Interviewer: A cysteine sits in a loop at the binding site of our target, a TusA family sulfurtransferase from Alphaproteobacteria.

The target sequence is: METLDVRGLKCPLPVLKANKALRGMAPGAELLVLATDPAAEKDFPAFAEETGHGLVSLAKEDEVLRVVLRRREG

The binder is a nanobody, starting as: QWQLVESGGGLVQAGGSLRLSCTASGRSDGDYVEGWYRQTAGNEREWVAMIGDDGFRFYADSVKGRFTISRDNAKNTVYLQMNSLKPEDTAVYYCARFELGDDPLGYYEYWGQGTPVTVSS

A model of the two together, with the target as the first chain:
Amino acid sequence: METLDVRGLKCPLPVLKANKALRGMAPGAELLVLATDPAAEKDFPAFAEETGHGLVSLAKEDEVLRVVLRRREG
Amino acid sequence: QWQLVESGGGLVQAGGSLRLSCTASGRSDGDYVEGWYRQTAGNEREWVAMIGDDGFRFYADSVKGRFTISRDNAKNTVYLQMNSLKPEDTAVYYCARFELGDDPLGYYEYWGQGTPVTVSS
């Protein structure tokens, strides 16, 4: 599973960096994103809905959001 | 090196529409996103909408369904169509461009001068 560490970046950059990373991945591959912007908790579900990428999990520990996304088919 | 020039702001009645334009001068082969922020007096700039070079569009919840972002690549211009405007949409609207690097944390940001939008009741 590939990891994208975007801790410290603010909305909308974590989502935009995740989108860039997913474009380079095979369909069905999973990406772990680490983010600290409070907005990311709302942004990643909205991003998954807009793009069709899978939202596999979303969990926050301390101030770090851990998002697992699955590259959409197509 | 990037210059962003906004236009289309003004005064409009609630329920009305405006279309903002942002023309960029410059060239990039990298991954980038363009879009709009807005700012009211005494507050930080707030994200409104972004469009990526791949056509991905992403909106703040407060404007979903009312605003539409689009791009004309031939004119290097991004548009924000603002419909069903509310007094709460009153702000200075800034065009922004982010060029994303290969570094996960790296990016360059470029900003326009801002165009005021006033929505009266």
């Amino acid at each position: 599973m590939e990891t994208l560490d975007v801790r410290g970046l603010k909305c909308p950059l974590p989502v935009l960096k995740a989108n860039k990373a997913l474009r380079g991945m095979a369909p069905g591959a999973e990406l772990l994103v680490l983010a600290t912007d409070p907005a990311a908790e709302k942004d990643f579900p909205a991003f998954a809905e807009e793009t069709g990428h899978g939202l596999v999990s979303l969990a926050k520990e301390d101030e770090v959001l851990r998002v697992v996304l699955r590259r959409r088919e197509g | 090196q990037w210059q962003l020039v906004e236009s289309g702001g003004g005064l409009v009645q609630a329920g009305g529409s405006l279309r903002l334009s942002c023309t960029a001068s410059g060239r990039s082969d990298g991954d980038y996103v363009e879009g709009w922020y807005r700012q009211t007096a005494g507050n930080e700039r707030e994200w409104v909408a972004m469009i990526g070079d791949d056509g991905f569009r992403f909106y703040a919840d407060s404007v979903k369904g009312r605003f539409t972002i689009s791009r004309d690549n031939a004119k290097n211009t991004v548009y924000l169509q603002m419909n069903s405007l509310k007094p709460e949409d009153t702000a200075v609207y800034y065009c922004a461009r982010f060029e994303l690097g290969d570094d996960p944390l790296g990016y360059y940001e470029y900003w326009g001068q801002g165009t005021p939008v006033t929505v009266s009741s």

How do they meet?

Designer: The binder's CDR2 lies against the target's helices, its CDR3 reaches target Leu13, Lys17 and Lys20, and its framework Trp47 touches that cysteine, Cys11. All structures and outcomes here are computed predictions, not measurements.

Interviewer: How would you categorise proline in place of the binder's Phe56?

Designer: Affinity-reducing, by prediction. Phenylalanine lies against target Val15, Leu16, Asn19, Phe47 and Thr51, while proline reaches only Thr51, probably leaving a largely hydrophobic patch uncovered.

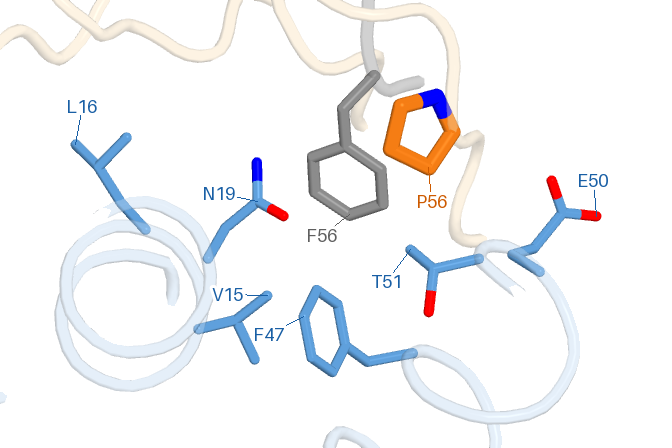
Proline (orange) in place of Phe56 (gray), with target Val15, Phe47 and Thr51 in blue. Throughout, dashed lines are the polar contacts of just the one model drawn; some don't hold up in repeat predictions, and the text doesn't count them.

Interviewer: Is the binder worse with asparagine in place of Phe56?

Designer: Yes, it is predicted to bind worse. Asparagine cannot be placed reliably, so contacts say little, though a small polar group seems a poor substitute for the ring.

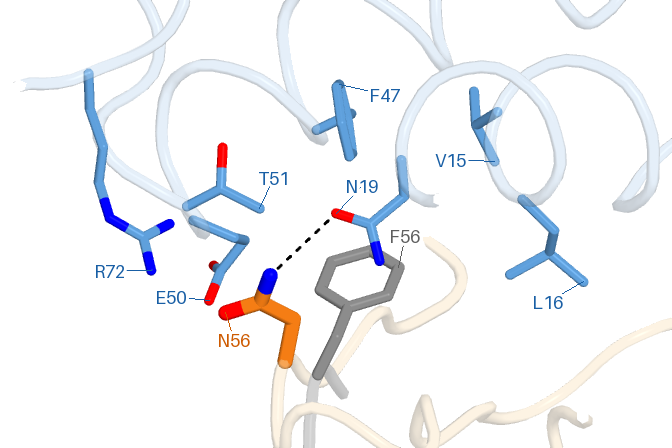
Asparagine in place of Phe56, with target Val15, Asn19 and Phe47.

Interviewer: What does tryptophan in place of Leu105 do to affinity?

Designer: Nothing discernible in the prediction. Leucine touches target Val6 and Leu9, whereas tryptophan only grazes Lys17, so those contacts look dispensable. The start remains the incumbent, our best design so far.

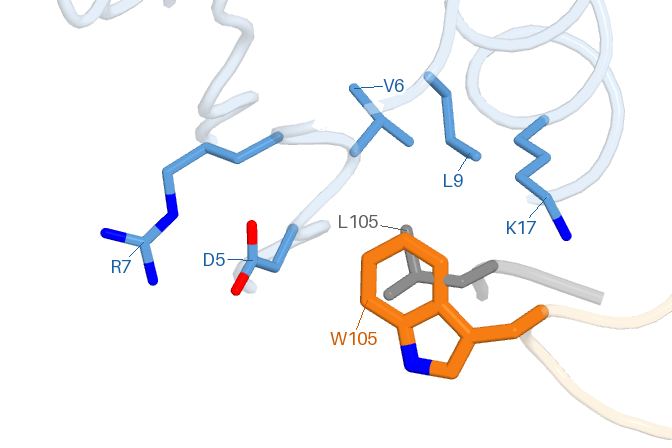
Tryptophan in place of Leu105, with target Val6, Leu9 and Lys17.

Interviewer: Should we keep a mutant with leucine in place of Phe58, proline in place of Gly101 and lysine in place of Leu105?

Designer: Yes, it is expected to bind better and becomes the incumbent. Leu58 retains target Val15, Ala46 and Phe47 but leaves Asp43. The backbone of Pro101 hydrogen-bonds to target Lys20, which glycine only brushes, and Lys105 gives up target Val6 and Leu9. No single mutation can take the credit.

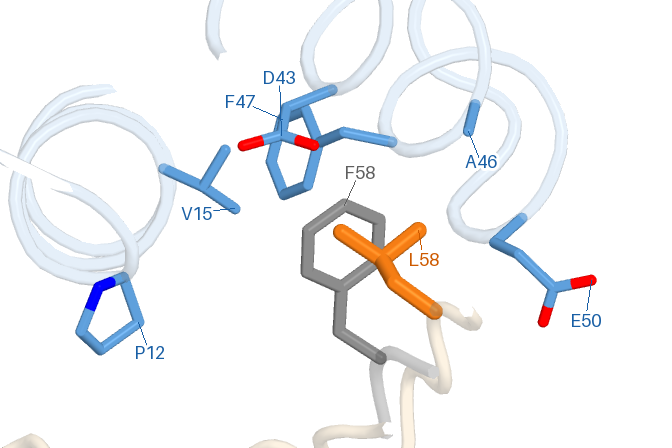
Leucine in place of Phe58, with target Val15, Asp43, Ala46 and Phe47.

Interviewer: Which category fits tryptophan in place of Leu58?

Designer: Strongly affinity-reducing, as modelled. Tryptophan keeps target Val15 but trades Ala46 and Phe47 for Pro12, and binder Phe56 loses target Val15. The double ring is probably too bulky for this spot.

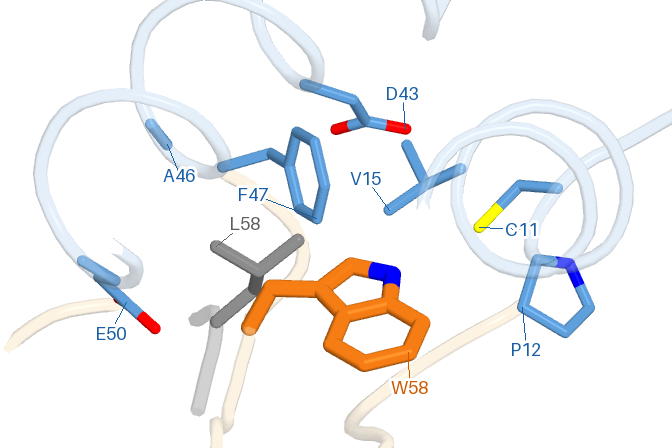
Tryptophan in place of Leu58, with target Pro12, Val15, Ala46 and Phe47.

Interviewer: Does alanine in place of Tyr32 make a worse binder?

Designer: Yes, predicted binding is weaker. Tyrosine only skims target Leu16, and alanine has no lasting contact. Yet binder Val33 and Phe98 both lose target Pro12, despite new polar bonds elsewhere, so tyrosine may help position the binding loops.

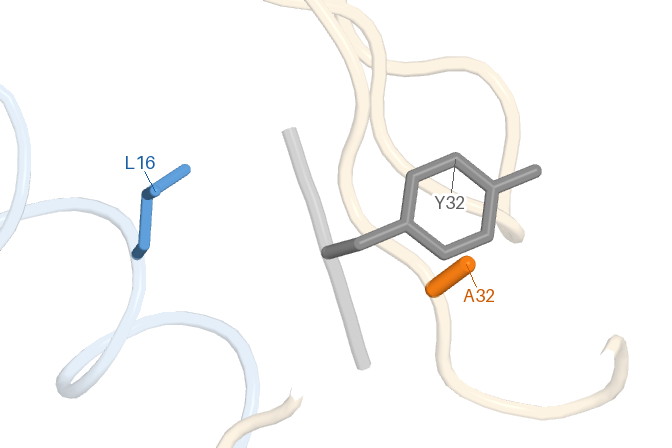
Alanine in place of Tyr32, with target Leu16.

Interviewer: How does proline in place of Asp31 affect affinity?

Designer: Computed affinity increases, making this the incumbent. Proline still rests on target Lys20 but gives up aspartate's salt bridge to Arg23. The contacts don't explain the gain.

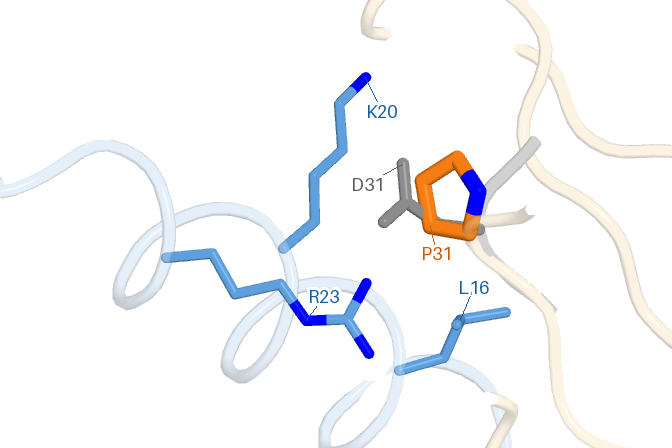
Proline in place of Asp31, with target Lys20 and Arg23.

Interviewer: Would you keep aspartate in place of Pro31, tyrosine in place of Val33 and isoleucine in place of Phe98?

Designer: No, that mutant is expected to bind worse. Asp31 forms salt bridges with target Lys20 and Arg23, and Tyr33 hydrogen-bonds to target Asn19 and the Leu16 backbone. However, binder positions 33 and 98 both lose target Pro12, which may outweigh the gains even though binder Trp47 picks it up.

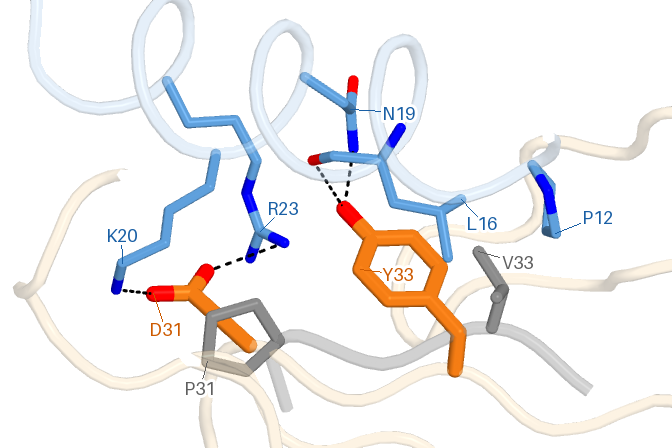
Tyrosine in place of Val33 and aspartate in place of Pro31, with target Pro12, Leu16, Asn19 and Arg23.

Interviewer: How do you classify leucine in place of Lys105?

Designer: Affinity-neutral, by prediction, so lysine stays. It merely brushes target Lys17, and leucine now finds no stable partner. This suggests the earlier triple mutant owes its gain to position 58, position 101 or both.

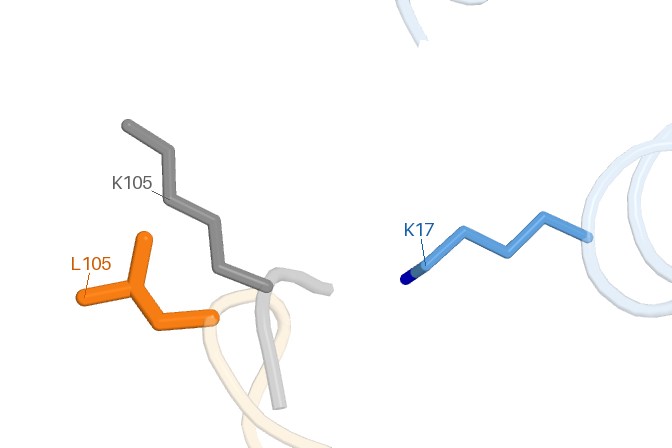
Leucine in place of Lys105, with target Lys17.

Interviewer: Is isoleucine in place of Tyr107 worse than the incumbent?

Designer: Yes, modelled binding is weaker. Both residues touch target Leu13, but binder Pro104 loses its backbone hydrogen bond to target Lys17. Tyrosine may support the shape of CDR3.

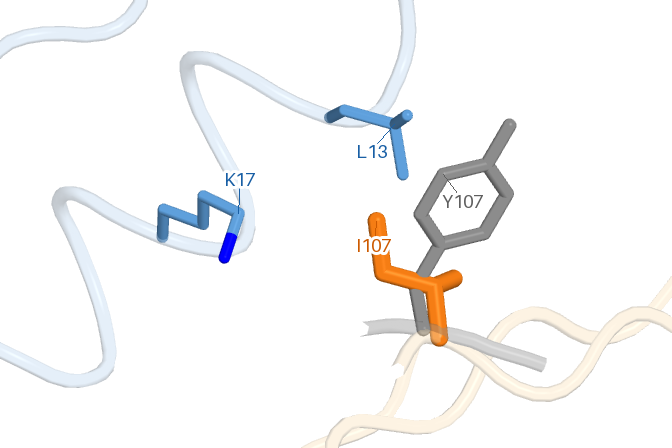
Isoleucine in place of Tyr107, with target Leu13 and Lys17.

Interviewer: What is the effect of tryptophan in place of Pro31?

Designer: Predicted affinity is about the same, so proline stays. Tryptophan keeps target Lys20 and adds Arg23. Since such different residues fare alike, proline's earlier advantage may come from removing aspartate.

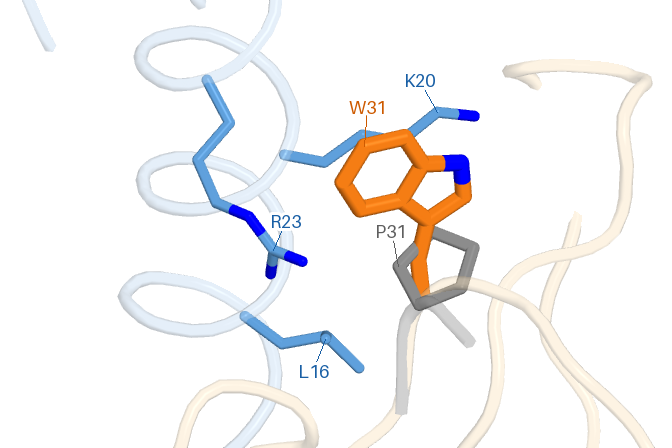
Tryptophan in place of Pro31, with target Lys20 and Arg23.

Interviewer: Is threonine in place of Phe56 one to keep?

Designer: No, it is expected to bind far worse. Threonine loses target Val15 and Phe47 and scarcely reaches Asn19 and Thr51. New polar bonds from CDR3 apparently cannot replace the ring's broad nonpolar surface.

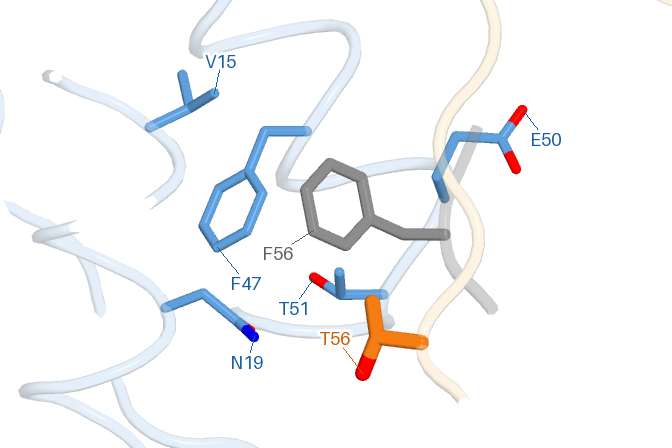
Threonine in place of Phe56, with target Val15, Asn19, Phe47 and Thr51.

Interviewer: Categorise tyrosine in place of Phe56, serine in place of Pro104 and methionine in place of Tyr107, taken together.

Designer: Strongly affinity-reducing in the prediction. Tyr56 and Met107 keep their predecessors' partners, but Ser104 loses the backbone bond to target Lys17, and binder Phe98 leaves target Leu13. CDR3 may shift, or the added hydroxyl at 56 may fit poorly; the causes can't be separated.

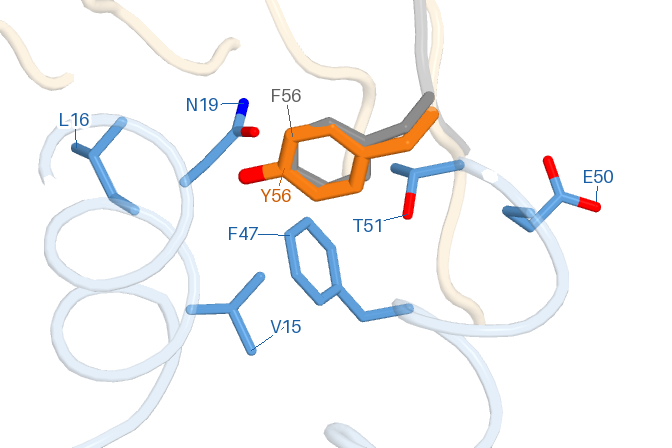
Tyrosine in place of Phe56, with target Val15, Asn19, Phe47 and Thr51.

Interviewer: Is the binder worse with leucine in place of Gly30?

Designer: No, it is predicted to bind better and becomes the incumbent. Neither residue touches the target consistently, so contacts offer no explanation. Replacing a flexible glycine might steady CDR1.

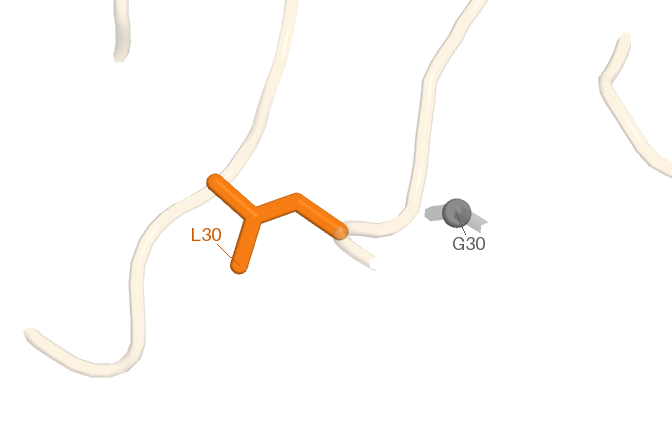
Leucine in place of Gly30, with no target residue near enough to draw.

Interviewer: Evaluate isoleucine in place of Tyr32, serine in place of Asp54 and tryptophan in place of Phe98.

Designer: Computed affinity falls sharply. Ser54 keeps the hydrogen bond to target Asn19 but, being uncharged, loses the Arg23 salt bridge. Ile32 loses a faint touch on target Leu16, while Trp98 retains target Pro12 and Leu13. The missing charge is plausibly involved, though any of the three could contribute.

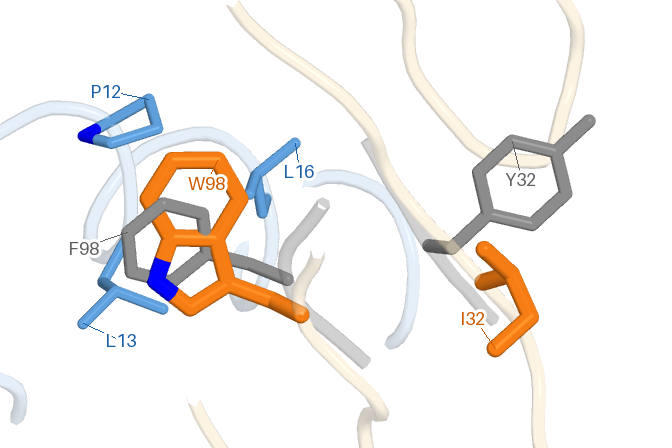
Tryptophan in place of Phe98 and isoleucine in place of Tyr32, with target Pro12, Leu13 and Leu16.

Interviewer: Should we keep glutamine in place of Pro31, lysine in place of Leu58 and methionine in place of Phe98?

Designer: No, expected binding is far worse. Gln31 adds a hydrogen bond to target Arg23, and Lys58 exchanges target Ala46 and Phe47 for a salt bridge with Asp43. Met98 loses target Pro12 and hardly reaches Leu13. Together, the polar gains seem poor payment for the lost hydrophobic packing.

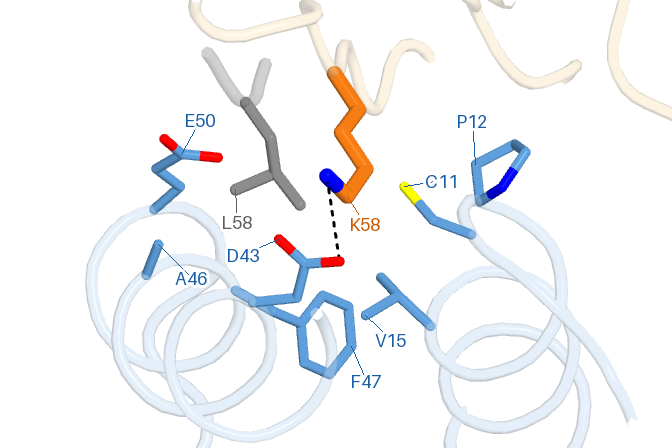
Lysine in place of Leu58, with target Val15, Asp43, Ala46 and Phe47.

Interviewer: Which category fits tryptophan in place of Met50, lysine in place of Arg57 and isoleucine in place of Phe98?

Designer: Strongly affinity-reducing, as modelled. Trp50 loses target Val15, Ile98 loses target Pro12, and Lys57, like arginine, just grazes target Glu50. Binder Leu58 also leaves target Ala46 and Phe47, suggesting that the combination disrupts the hydrophobic centre.

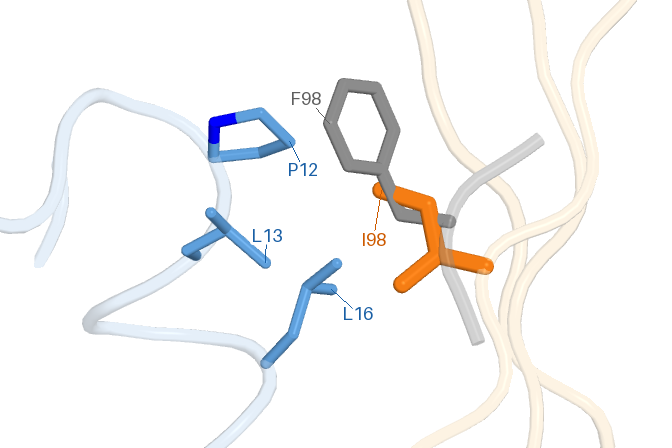
Isoleucine in place of Phe98, with target Pro12, Leu13 and Leu16.

Interviewer: Is binding worse with tyrosine in place of Val33, glycine in place of Pro101 and aspartate in place of Pro104?

Designer: Yes, by prediction. Tyr33 gains hydrogen bonds to target Leu16 and Asn19, and the Gly101 backbone to target Lys17 and Lys20. Asp104 swaps target Lys17 for Leu4 and Asp5. But binder positions 33 and 98 lose target Pro12, and binder Leu58 loses target Ala46 and Phe47. Again, packing appears to outweigh extra hydrogen bonds.

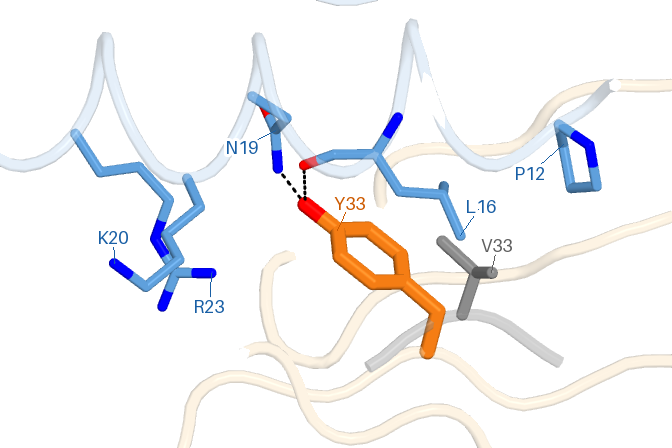
Tyrosine in place of Val33, with target Pro12, Leu16 and Asn19.

Interviewer: What happens with glutamate in place of Leu58, tyrosine in place of Phe98 and isoleucine in place of Leu100?

Designer: Predicted affinity drops steeply. Glu58 abandons leucine's hydrophobic contacts and puts a negative charge near target Asp43. Tyr98 and Ile100 retain the existing partners, so glutamate is the likeliest cause, though it is not isolated here.

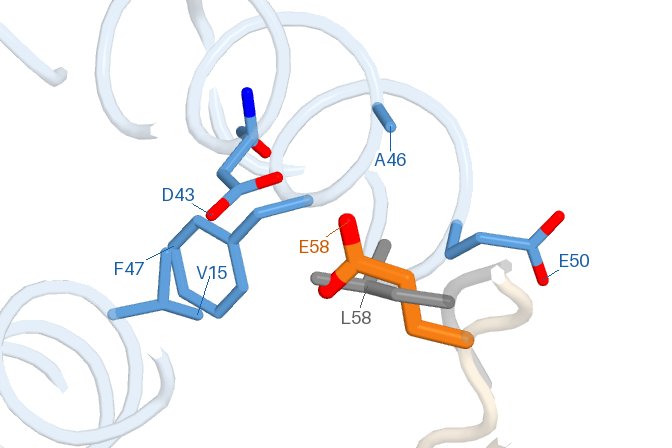
Glutamate in place of Leu58, with target Val15, Asp43, Ala46 and Phe47.

Interviewer: Which design ranks highest overall?

Designer: The incumbent carrying Leu30, Pro31, Leu58, Pro101 and Lys105. It is predicted to bind far better than the start, with a confidently modelled interface.

Its sequence is: QWQLVESGGGLVQAGGSLRLSCTASGRSDLPYVEGWYRQTAGNEREWVAMIGDDGFRLYADSVKGRFTISRDNAKNTVYLQMNSLKPEDTAVYYCARFELPDDPKGYYEYWGQGTPVTVSS

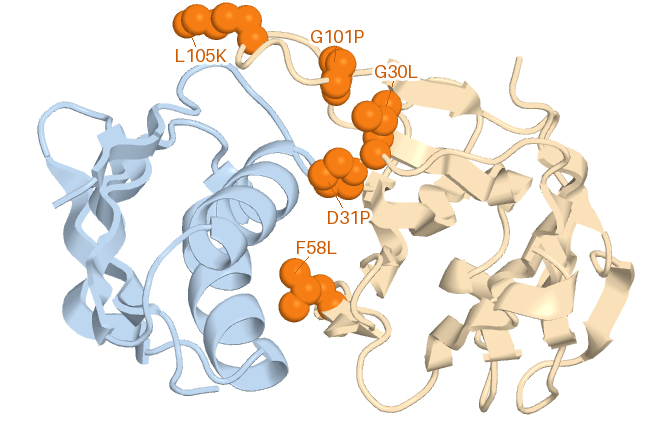
The final complex, with the target pale blue, the binder pale orange and side chains that differ from the start as orange spheres.

Interviewer: What does this target want from a binder?

Designer: The predictions favor well-fitted hydrophobic side chains at the centre. Binder Phe56 and a medium-sized Leu58 cover target Val15 and Phe47, while binder Val33, Met50 and Phe98 gather around target Pro12, although the evidence for those three comes only from combined mutations.

Around them, binder Asp53 and Asp54 pair with target Arg23, and binder Leu100 lies along target Leu16, Lys17 and Lys20. The predictions also favor tyrosines at binder positions 32 and 107 and leucine at 30, perhaps for loop shape. Position 31 accepts proline or tryptophan, and 105 tolerates quite different side chains.

They disfavor small residues at 56, tryptophan and probably charge at 58, and new polar bonds that come at the cost of the central packing.